The target is a polymerase beta nucleotidyltransferase domain-containing protein from Actinomycetota.

Target sequence: MIVVIPGALRGEIIDVLRGAGARFAFLHGSRASGACRPDSDVDVAAWWPGRAPQSFDVLLPPCVDLMVLNHAPLELAGRVALGGVLLFDDDPPARVHWVATTRKIYADELPRIRRSHREFMESMLRGR

Starting minibinder sequence: MSPEEIEEERQSAKAMLAFARMLLRSTTRLARRVGDERAARILAKFDRLTRRAEALIPSNDPDTLDEAWASFAQIASKIQHLEAELQ

All structures and changes in binding described here are computational predictions, unconfirmed by measurement.

## Round 1

Three binder mutations come together: Pro62 to Arg, Asp66 to Met and Ala70 to Arg. In helix 3, Pro62 grazes target Arg114, Asp66 forms a salt bridge with it, and Ala70 rests against target Pro73, Glu75 and Leu76. With these in place, predicted binding is far weaker than for the starting design.

The pose shifts, Met66 loses the bridge, and Arg70 approaches target Arg79. Adding positive charge to an arginine-rich patch is a likely cost.

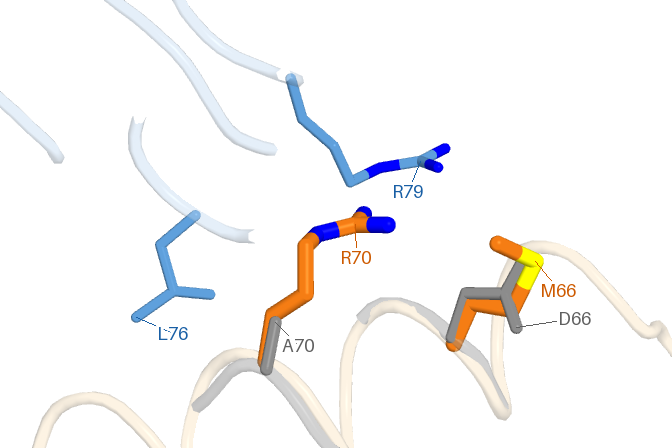
Ala70 to Arg and Asp66 to Met near target Leu76 and Arg79, with the old binder laid onto the new pose (old side chains gray, new orange, target blue). Here and below, any dashes link polar atoms that lie close in one sampled model; the text counts only contacts that most of the models share.

## Round 2

The binder takes Arg38 to Lys, Arg52 to Gln and Asp66 to Leu. The two helix 2 arginines pair with target aspartates, Arg38 with Asp57 and Arg52 with Asp41, Asp43 and Asp65, while Asp66 pairs with target Arg114. The variant is expected to prove a far inferior binder.

Lys38 has no stable partner, Gln52 makes only glancing contacts, and Leu66 lies against target Glu75 and His117. All three positions lose their salt bridges, which probably explains the drop.

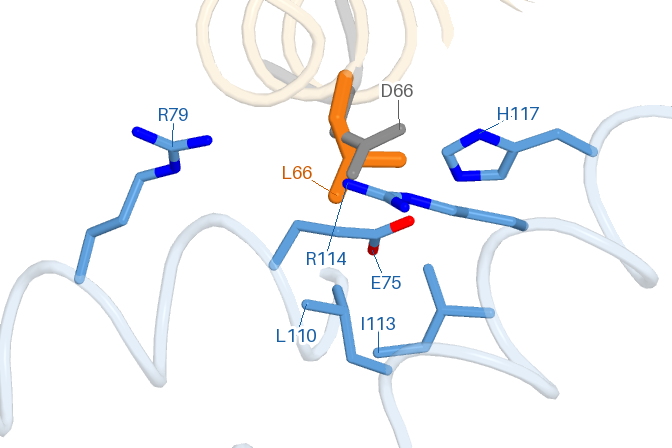
Asp66 to Leu among target Glu75, Arg79, Arg114 and His117.

## Round 3

The binder mutations are Lys45 to Ile, Arg48 to Gln and Glu85 to Pro. Lys45 hydrogen-bonds to the target's Val64 backbone, Arg48 pairs with target Asp41, and Glu85 lies against target Phe56. Checked in silico, the set looks like a large downgrade.

No reliable pose emerges. The loss of two positive charges beside an acidic surface could be responsible, as could a proline disturbing the end of helix 3.

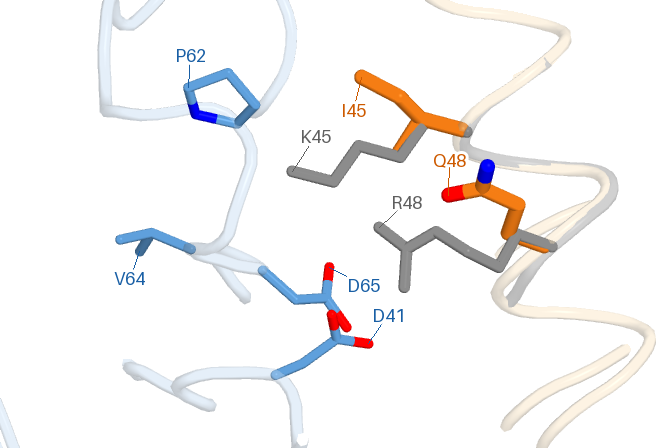
Lys45 to Ile and Arg48 to Gln, laid onto the earlier pose near target Asp41, Val64 and Asp65.

## Round 4

This round combines binder Ala15 to Arg, Arg52 to Glu and Glu67 to Gln. Ala15 in helix 1 touches target Met121, Arg52 engages three target aspartates, and Glu67 pairs with target Arg79. The prediction places the variant far below the running best.

Its placement is uncertain. Reversing the charge that faces the aspartates is a plausible cause, although the other mutations may contribute.

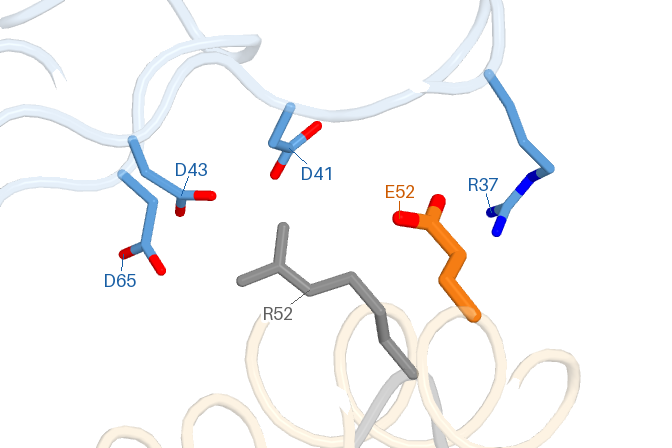
Arg52 to Glu beside target Asp41, Asp43 and Asp65.

## Round 5

The binder receives Glu9 to Arg, Ser12 to Asp and Lys45 to Met. Glu9 hydrogen-bonds to target His117, Ser12 touches target His117 and Met121, and Lys45 bonds to the target's Val64 backbone. Together, the mutations give much weaker modelled binding.

Asp12 gains a salt bridge to target Arg118, but Arg9 sits near target Arg114 and Met45 has no lasting contact. Repulsion and the lost hydrogen bonds may outweigh the gain.

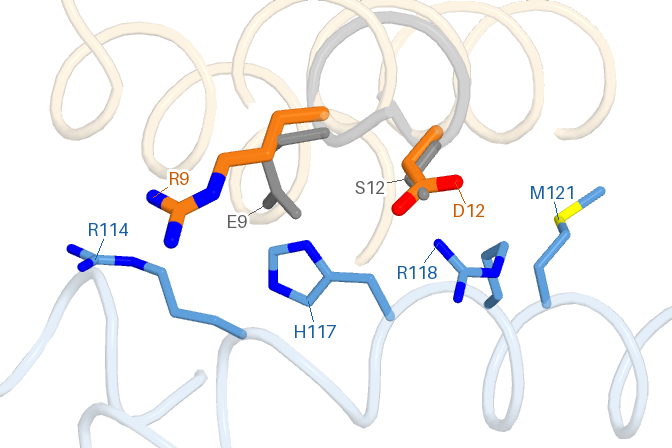
Ser12 to Asp and Glu9 to Arg near target Arg114, His117 and Arg118.

## Round 6

The single mutation is binder Leu49 to Glu, where the helix 2 leucine rests against target Asp65. The variant is predicted to be a superior binder and becomes the running best.

Glu49 lies near the like charge of Asp65, so local contacts do not explain the gain. The pose shifts, however: helix 1 loses contacts with target His117 and gains others with target Phe120 and Leu125, which may contribute.

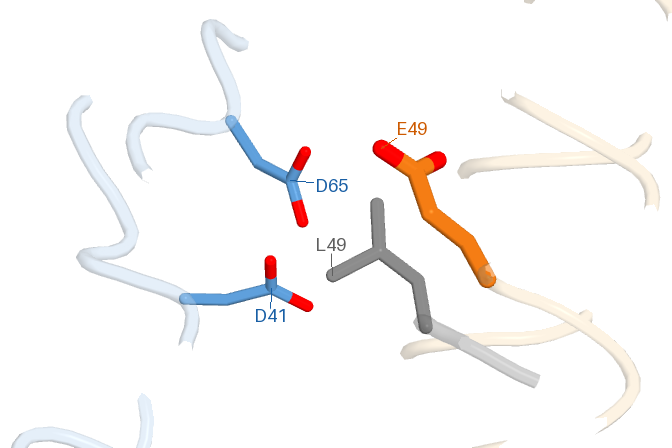
Leu49 to Glu beside target Asp41 and Asp65.

## Round 7

Binder Ala70 to Gly removes a methyl group that now only brushes target Leu76 and Arg79. In silico, this looks like a downgrade.

Gly70 keeps those faint contacts, while binder Ala15 loses target Phe120. Glycine's flexibility may loosen the helix in this setting, but the contacts offer no clear explanation.

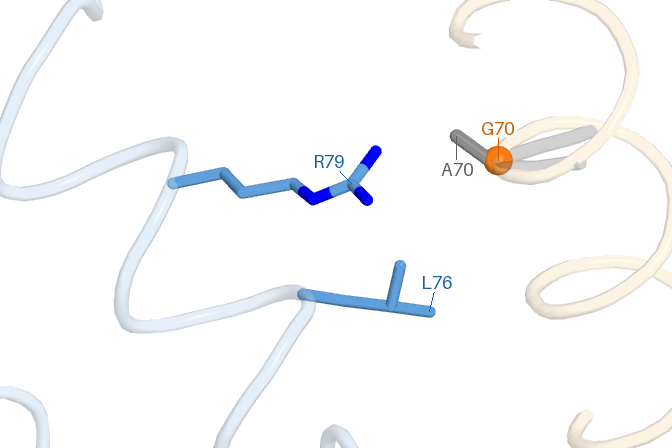
Ala70 to Gly near target Leu76 and Arg79.

## Round 8

Binder Trp69 to Phe, Ala70 to Gly and Lys78 to Ala all fall in helix 3. Trp69 contacts target Glu75, Leu76, Arg79 and His117, Ala70 makes light contacts nearby, and Lys78 hydrogen-bonds to the target's Leu66 backbone. The prediction ranks the trio above the running best, and all three carry forward.

The pose shifts, Phe69 settles against target His117 and Phe120, and binder Glu9 regains His117. Gly70 and Ala78 touch the target only lightly. Smaller side chains may let the helix seat better, but no single mutation can take the credit, and Gly70 alone was unfavorable.

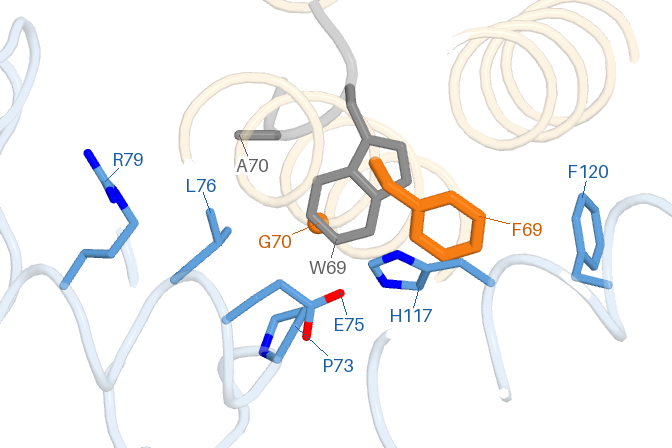
Trp69 to Phe and Ala70 to Gly near target Pro73, Leu76, His117 and Phe120.

## Round 9

The binder mutations are Met16 to Lys, Arg48 to Ala and Thr64 to Val. Met16 leans on target Phe120, Arg48 binds target Asp41 and the Pro62 backbone, and Thr64 has no regular partner. With these in place, the binder is expected to bind far worse.

No dependable pose is found. Putting a charge at a hydrophobic contact and removing a salt bridge are both plausible costs.

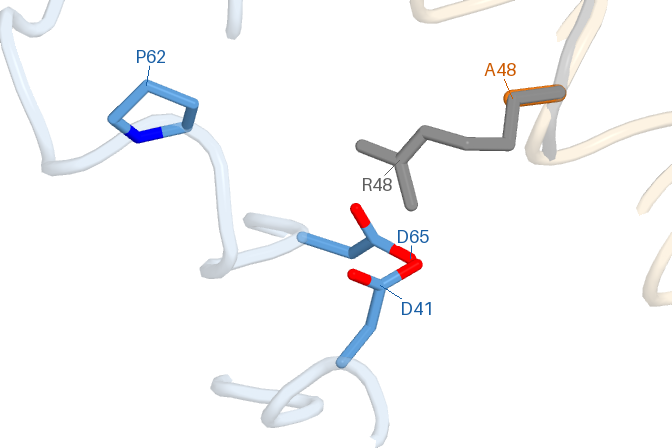
Arg48 to Ala, laid onto the earlier pose near target Asp41, Pro62 and Asp65.

## Round 10

The binder takes Glu9 to Ala, Glu49 back to Leu and Gln74 to Met. Glu9 hydrogen-bonds to target His117, Glu49 sits against target Asp65, and Gln74 in helix 3 touches target Pro73 and Leu76. The variant is predicted to prove superior and becomes the running best.

Ala9 loses contact, Leu49 stays against Asp65 without repelling it, and Met74 adds target Met67 to its partners. Methionine plausibly suits this hydrophobic patch, though its effect is not isolated.

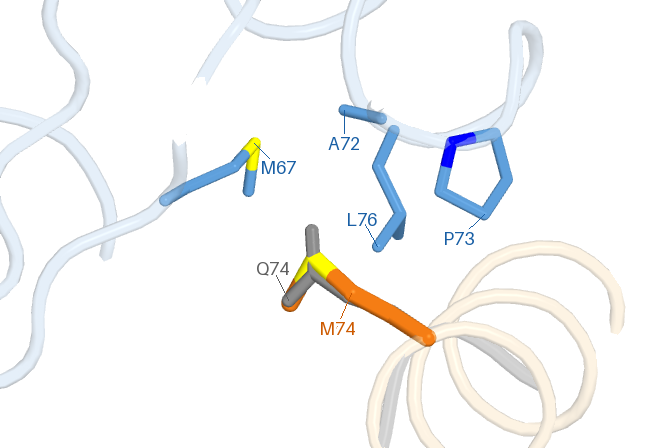
Gln74 to Met among target Met67, Ala72, Pro73 and Leu76.

## Round 11

Binder Leu49 to Gln changes the side chain lying against target Asp65. The computed result is essentially a wash, so Leu49 stays.

Gln49 keeps the contact and adds a hydrogen bond to Asp65. With leucine, glutamate and glutamine each accommodated in some design, this position appears permissive.

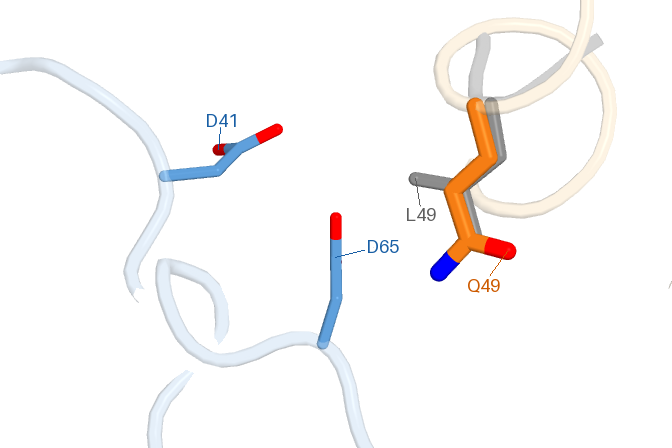
Leu49 to Gln beside target Asp41 and Asp65.

## Round 12

This round combines binder Glu8 to Tyr, Ala78 to Gly and Glu85 to Tyr. Glu8 pairs with target Arg118, Ala78 grazes target Gln54 and Phe56, and Glu85 rests on Phe56. Modelling places the variant far below the running best.

Without a trustworthy pose, the cause is unclear. A second glycine in helix 3 could destabilize it, or the tyrosines could fit poorly.

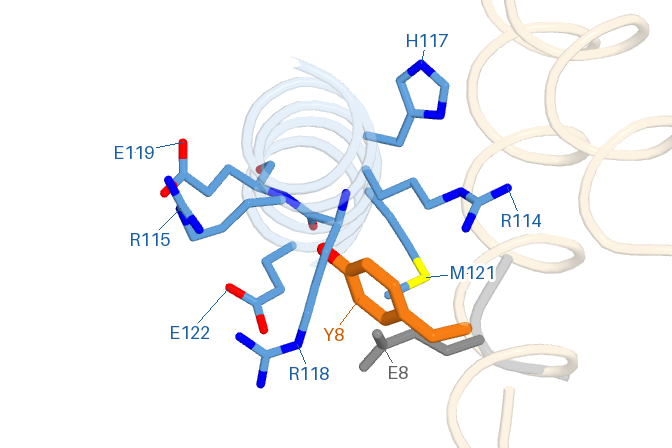
Glu8 to Tyr, laid onto the earlier pose near target Arg118, Met121 and Glu122.

## Round 13

The binder mutations are Phe19 to Leu, Phe46 to Val and Glu85 to Asp. Phe19 meets target Phe120, while Phe46 and Glu85 meet target Phe56. With all three shortened, predicted binding is far worse.

The model cannot place the binder reliably. Removing two aromatic rings may weaken both the interface and the binder's own core.

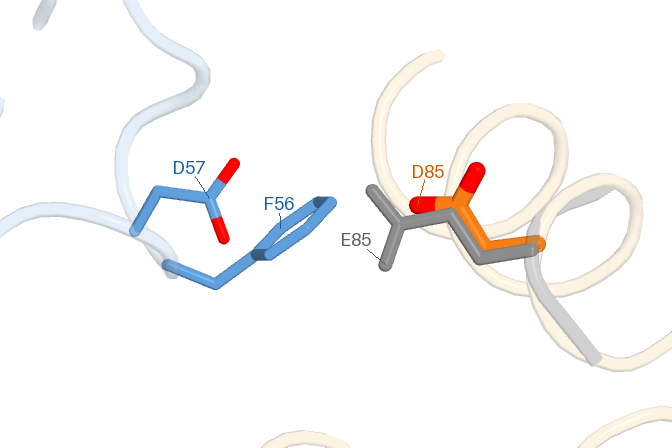
Glu85 to Asp, laid onto the earlier pose near target Phe56 and Asp57.

## Round 14

Binder Glu8 to Phe replaces a helix 1 residue that lies along target Arg118 and forms a salt bridge with it. The variant is expected to be a roughly equivalent binder and is not retained.

Phe8 still lies against Arg118. The ring may compensate for the lost bridge, or the bridge may contribute little.

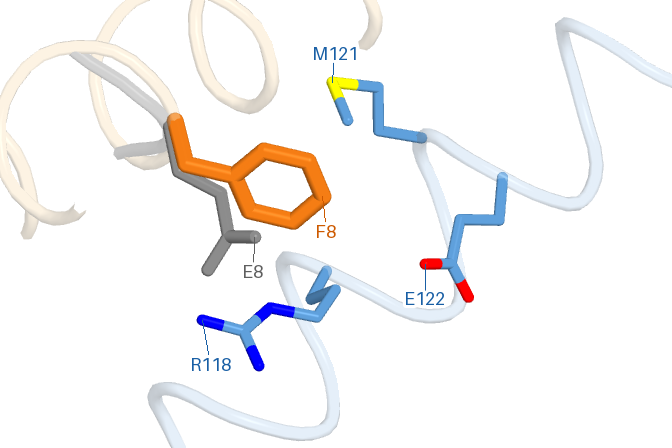
Glu8 to Phe near target Arg118, Met121 and Glu122.

## Round 15

Binder Asp63 to Pro changes a salt-bridge partner of target Arg114. Checked in silico, it makes little difference, and Asp63 stays.

Pro63 only skims target Arg79 and Arg114. Proline is often tolerated at the start of a helix, as here, and binder Asp66 may suffice to pair with Arg114.

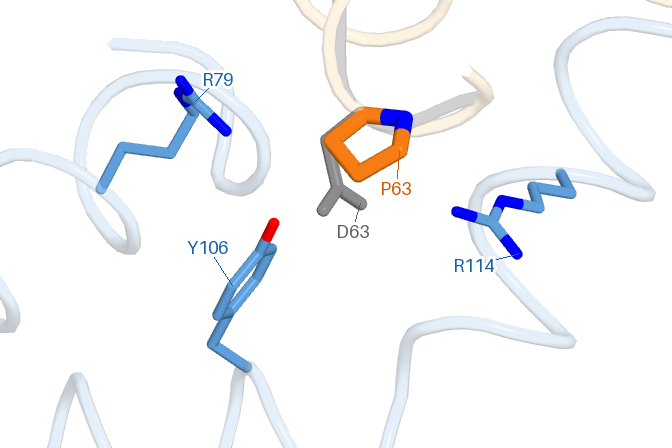
Asp63 to Pro near target Arg79, Tyr106 and Arg114.

## Round 16

The binder receives Arg48 to Glu, Glu67 to Asp and Met74 to Asn. Arg48 pairs with target Asp41 and Asp65, Glu67 pairs with target Arg79, and Met74 covers target Met67, Pro73 and Leu76. The prediction puts this variant far below the running best.

The pose shifts and Glu48 has no stable partner. Asp67 bonds to target Ser30, and Asn74 to target Asp65 and the Leu66 backbone. These hydrogen bonds apparently cannot replace the lost salt bridges and hydrophobic contacts.

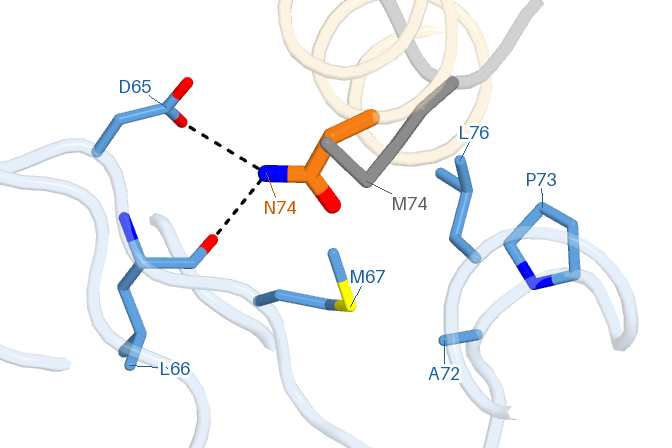
Met74 to Asn near target Asp65, Leu66, Met67 and Pro73.

## Round 17

Binder Phe69 to Leu replaces the ring that lies against target His117 and Phe120. With leucine in place, modelled binding is weaker.

Leu69 reaches only His117, and binder Ser12 and Ala15 lose their contacts with His117 and Phe120, respectively. The phenyl ring probably spans both target rings and helps seat helix 1.

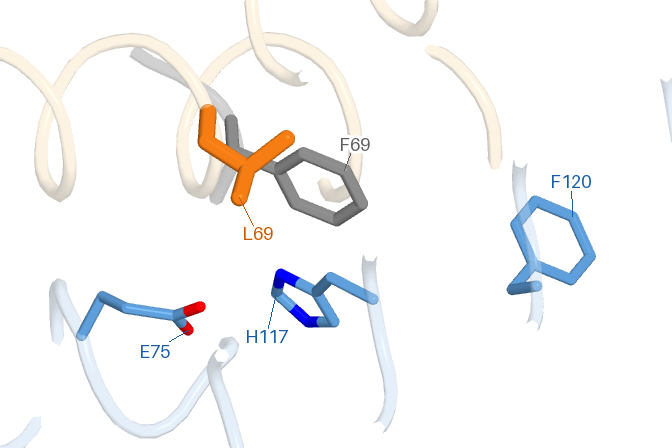
Phe69 to Leu near target Glu75, His117 and Phe120.

## Round 18

Binder Glu85 to Gln neutralizes a residue resting on target Phe56, close to target Asp57. The variant is predicted to bind about equally well and is not retained.

Gln85 keeps the Phe56 contact without the like charge, suggesting that the repulsion costs little.

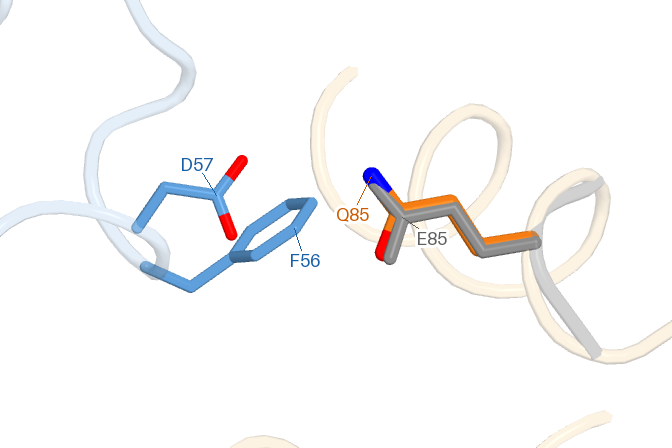
Glu85 to Gln beside target Phe56 and Asp57.

## Round 19

The binder mutations are Asp66 to Trp, Phe69 to Gln and Ala78 to Phe. Asp66 pairs with target Arg114, Phe69 contacts target His117 and Phe120, and Ala78 brushes target Gln54 and Phe56. In silico, the combination looks like a large downgrade.

Trp66 makes extensive contacts, including hydrogen bonds to target Tyr106 and the Glu75 backbone. Gln69 bonds to His117, and Phe78 meets Phe56. Losing the Arg114 bridge and the aromatic contact with Phe120 may outweigh these additions.

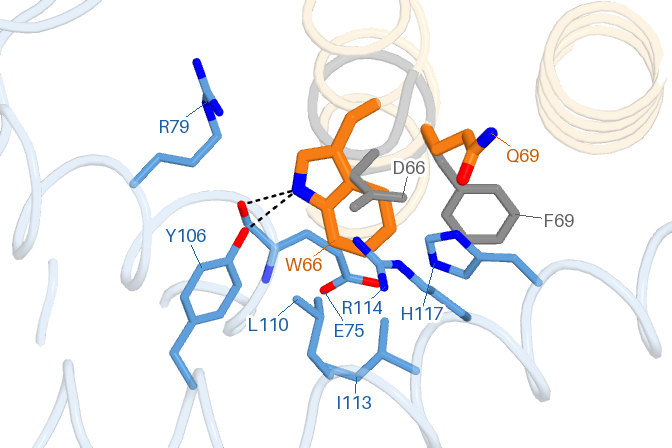
Asp66 to Trp and Phe69 to Gln near target Glu75, Tyr106, Arg114 and His117.

## Final design and target preferences

The overall best is the round 10 design, predicted with a confident interface to bind far better than the start. It carries Glu9 to Ala, Trp69 to Phe, Ala70 to Gly, Gln74 to Met and Lys78 to Ala.

Final sequence: MSPEEIEEARQSAKAMLAFARMLLRSTTRLARRVGDERAARILAKFDRLTRRAEALIPSNDPDTLDEAFGSFAMIASAIQHLEAELQ

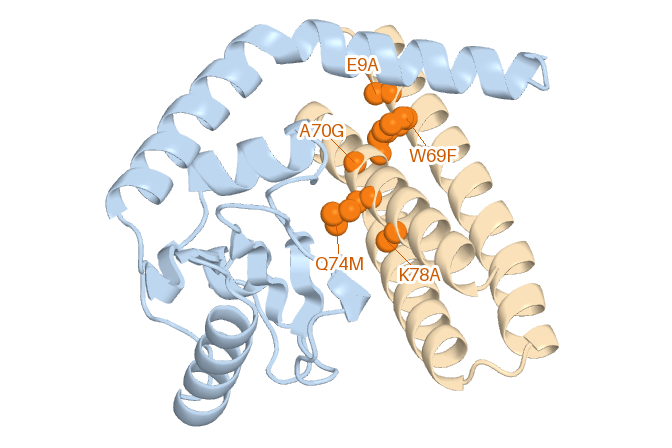
The final complex, with the target pale blue, the binder pale orange and side chains that differ from the start as orange spheres.

The predictions favor a binder that matches both charged and hydrophobic patches. Binder Arg38, Lys45, Arg48 and Arg52 supply positive charge to target Asp41, Asp43, Asp57 and Asp65, while binder Asp66 and Glu67 supply negative charge to target Arg114 and Arg79. Hydrophobic residues suit the rest: binder Ala15, Met16, Phe19 and Phe69 at target Phe120, binder Met74 at target Met67, Pro73 and Leu76, and binder Ile42, Phe46 and Leu82 at target Phe56.

Phe69 has direct support from a single mutation, whereas most other preferences are inferred from combinations. Binder positions 8, 49, 63 and 85 each tolerate a substitution. The predictions argue against removing the helix 2 positive charges, replacing Asp66 with a hydrophobic residue, or giving up aromatic contacts with the target's phenylalanines, even when new hydrogen bonds appear in exchange.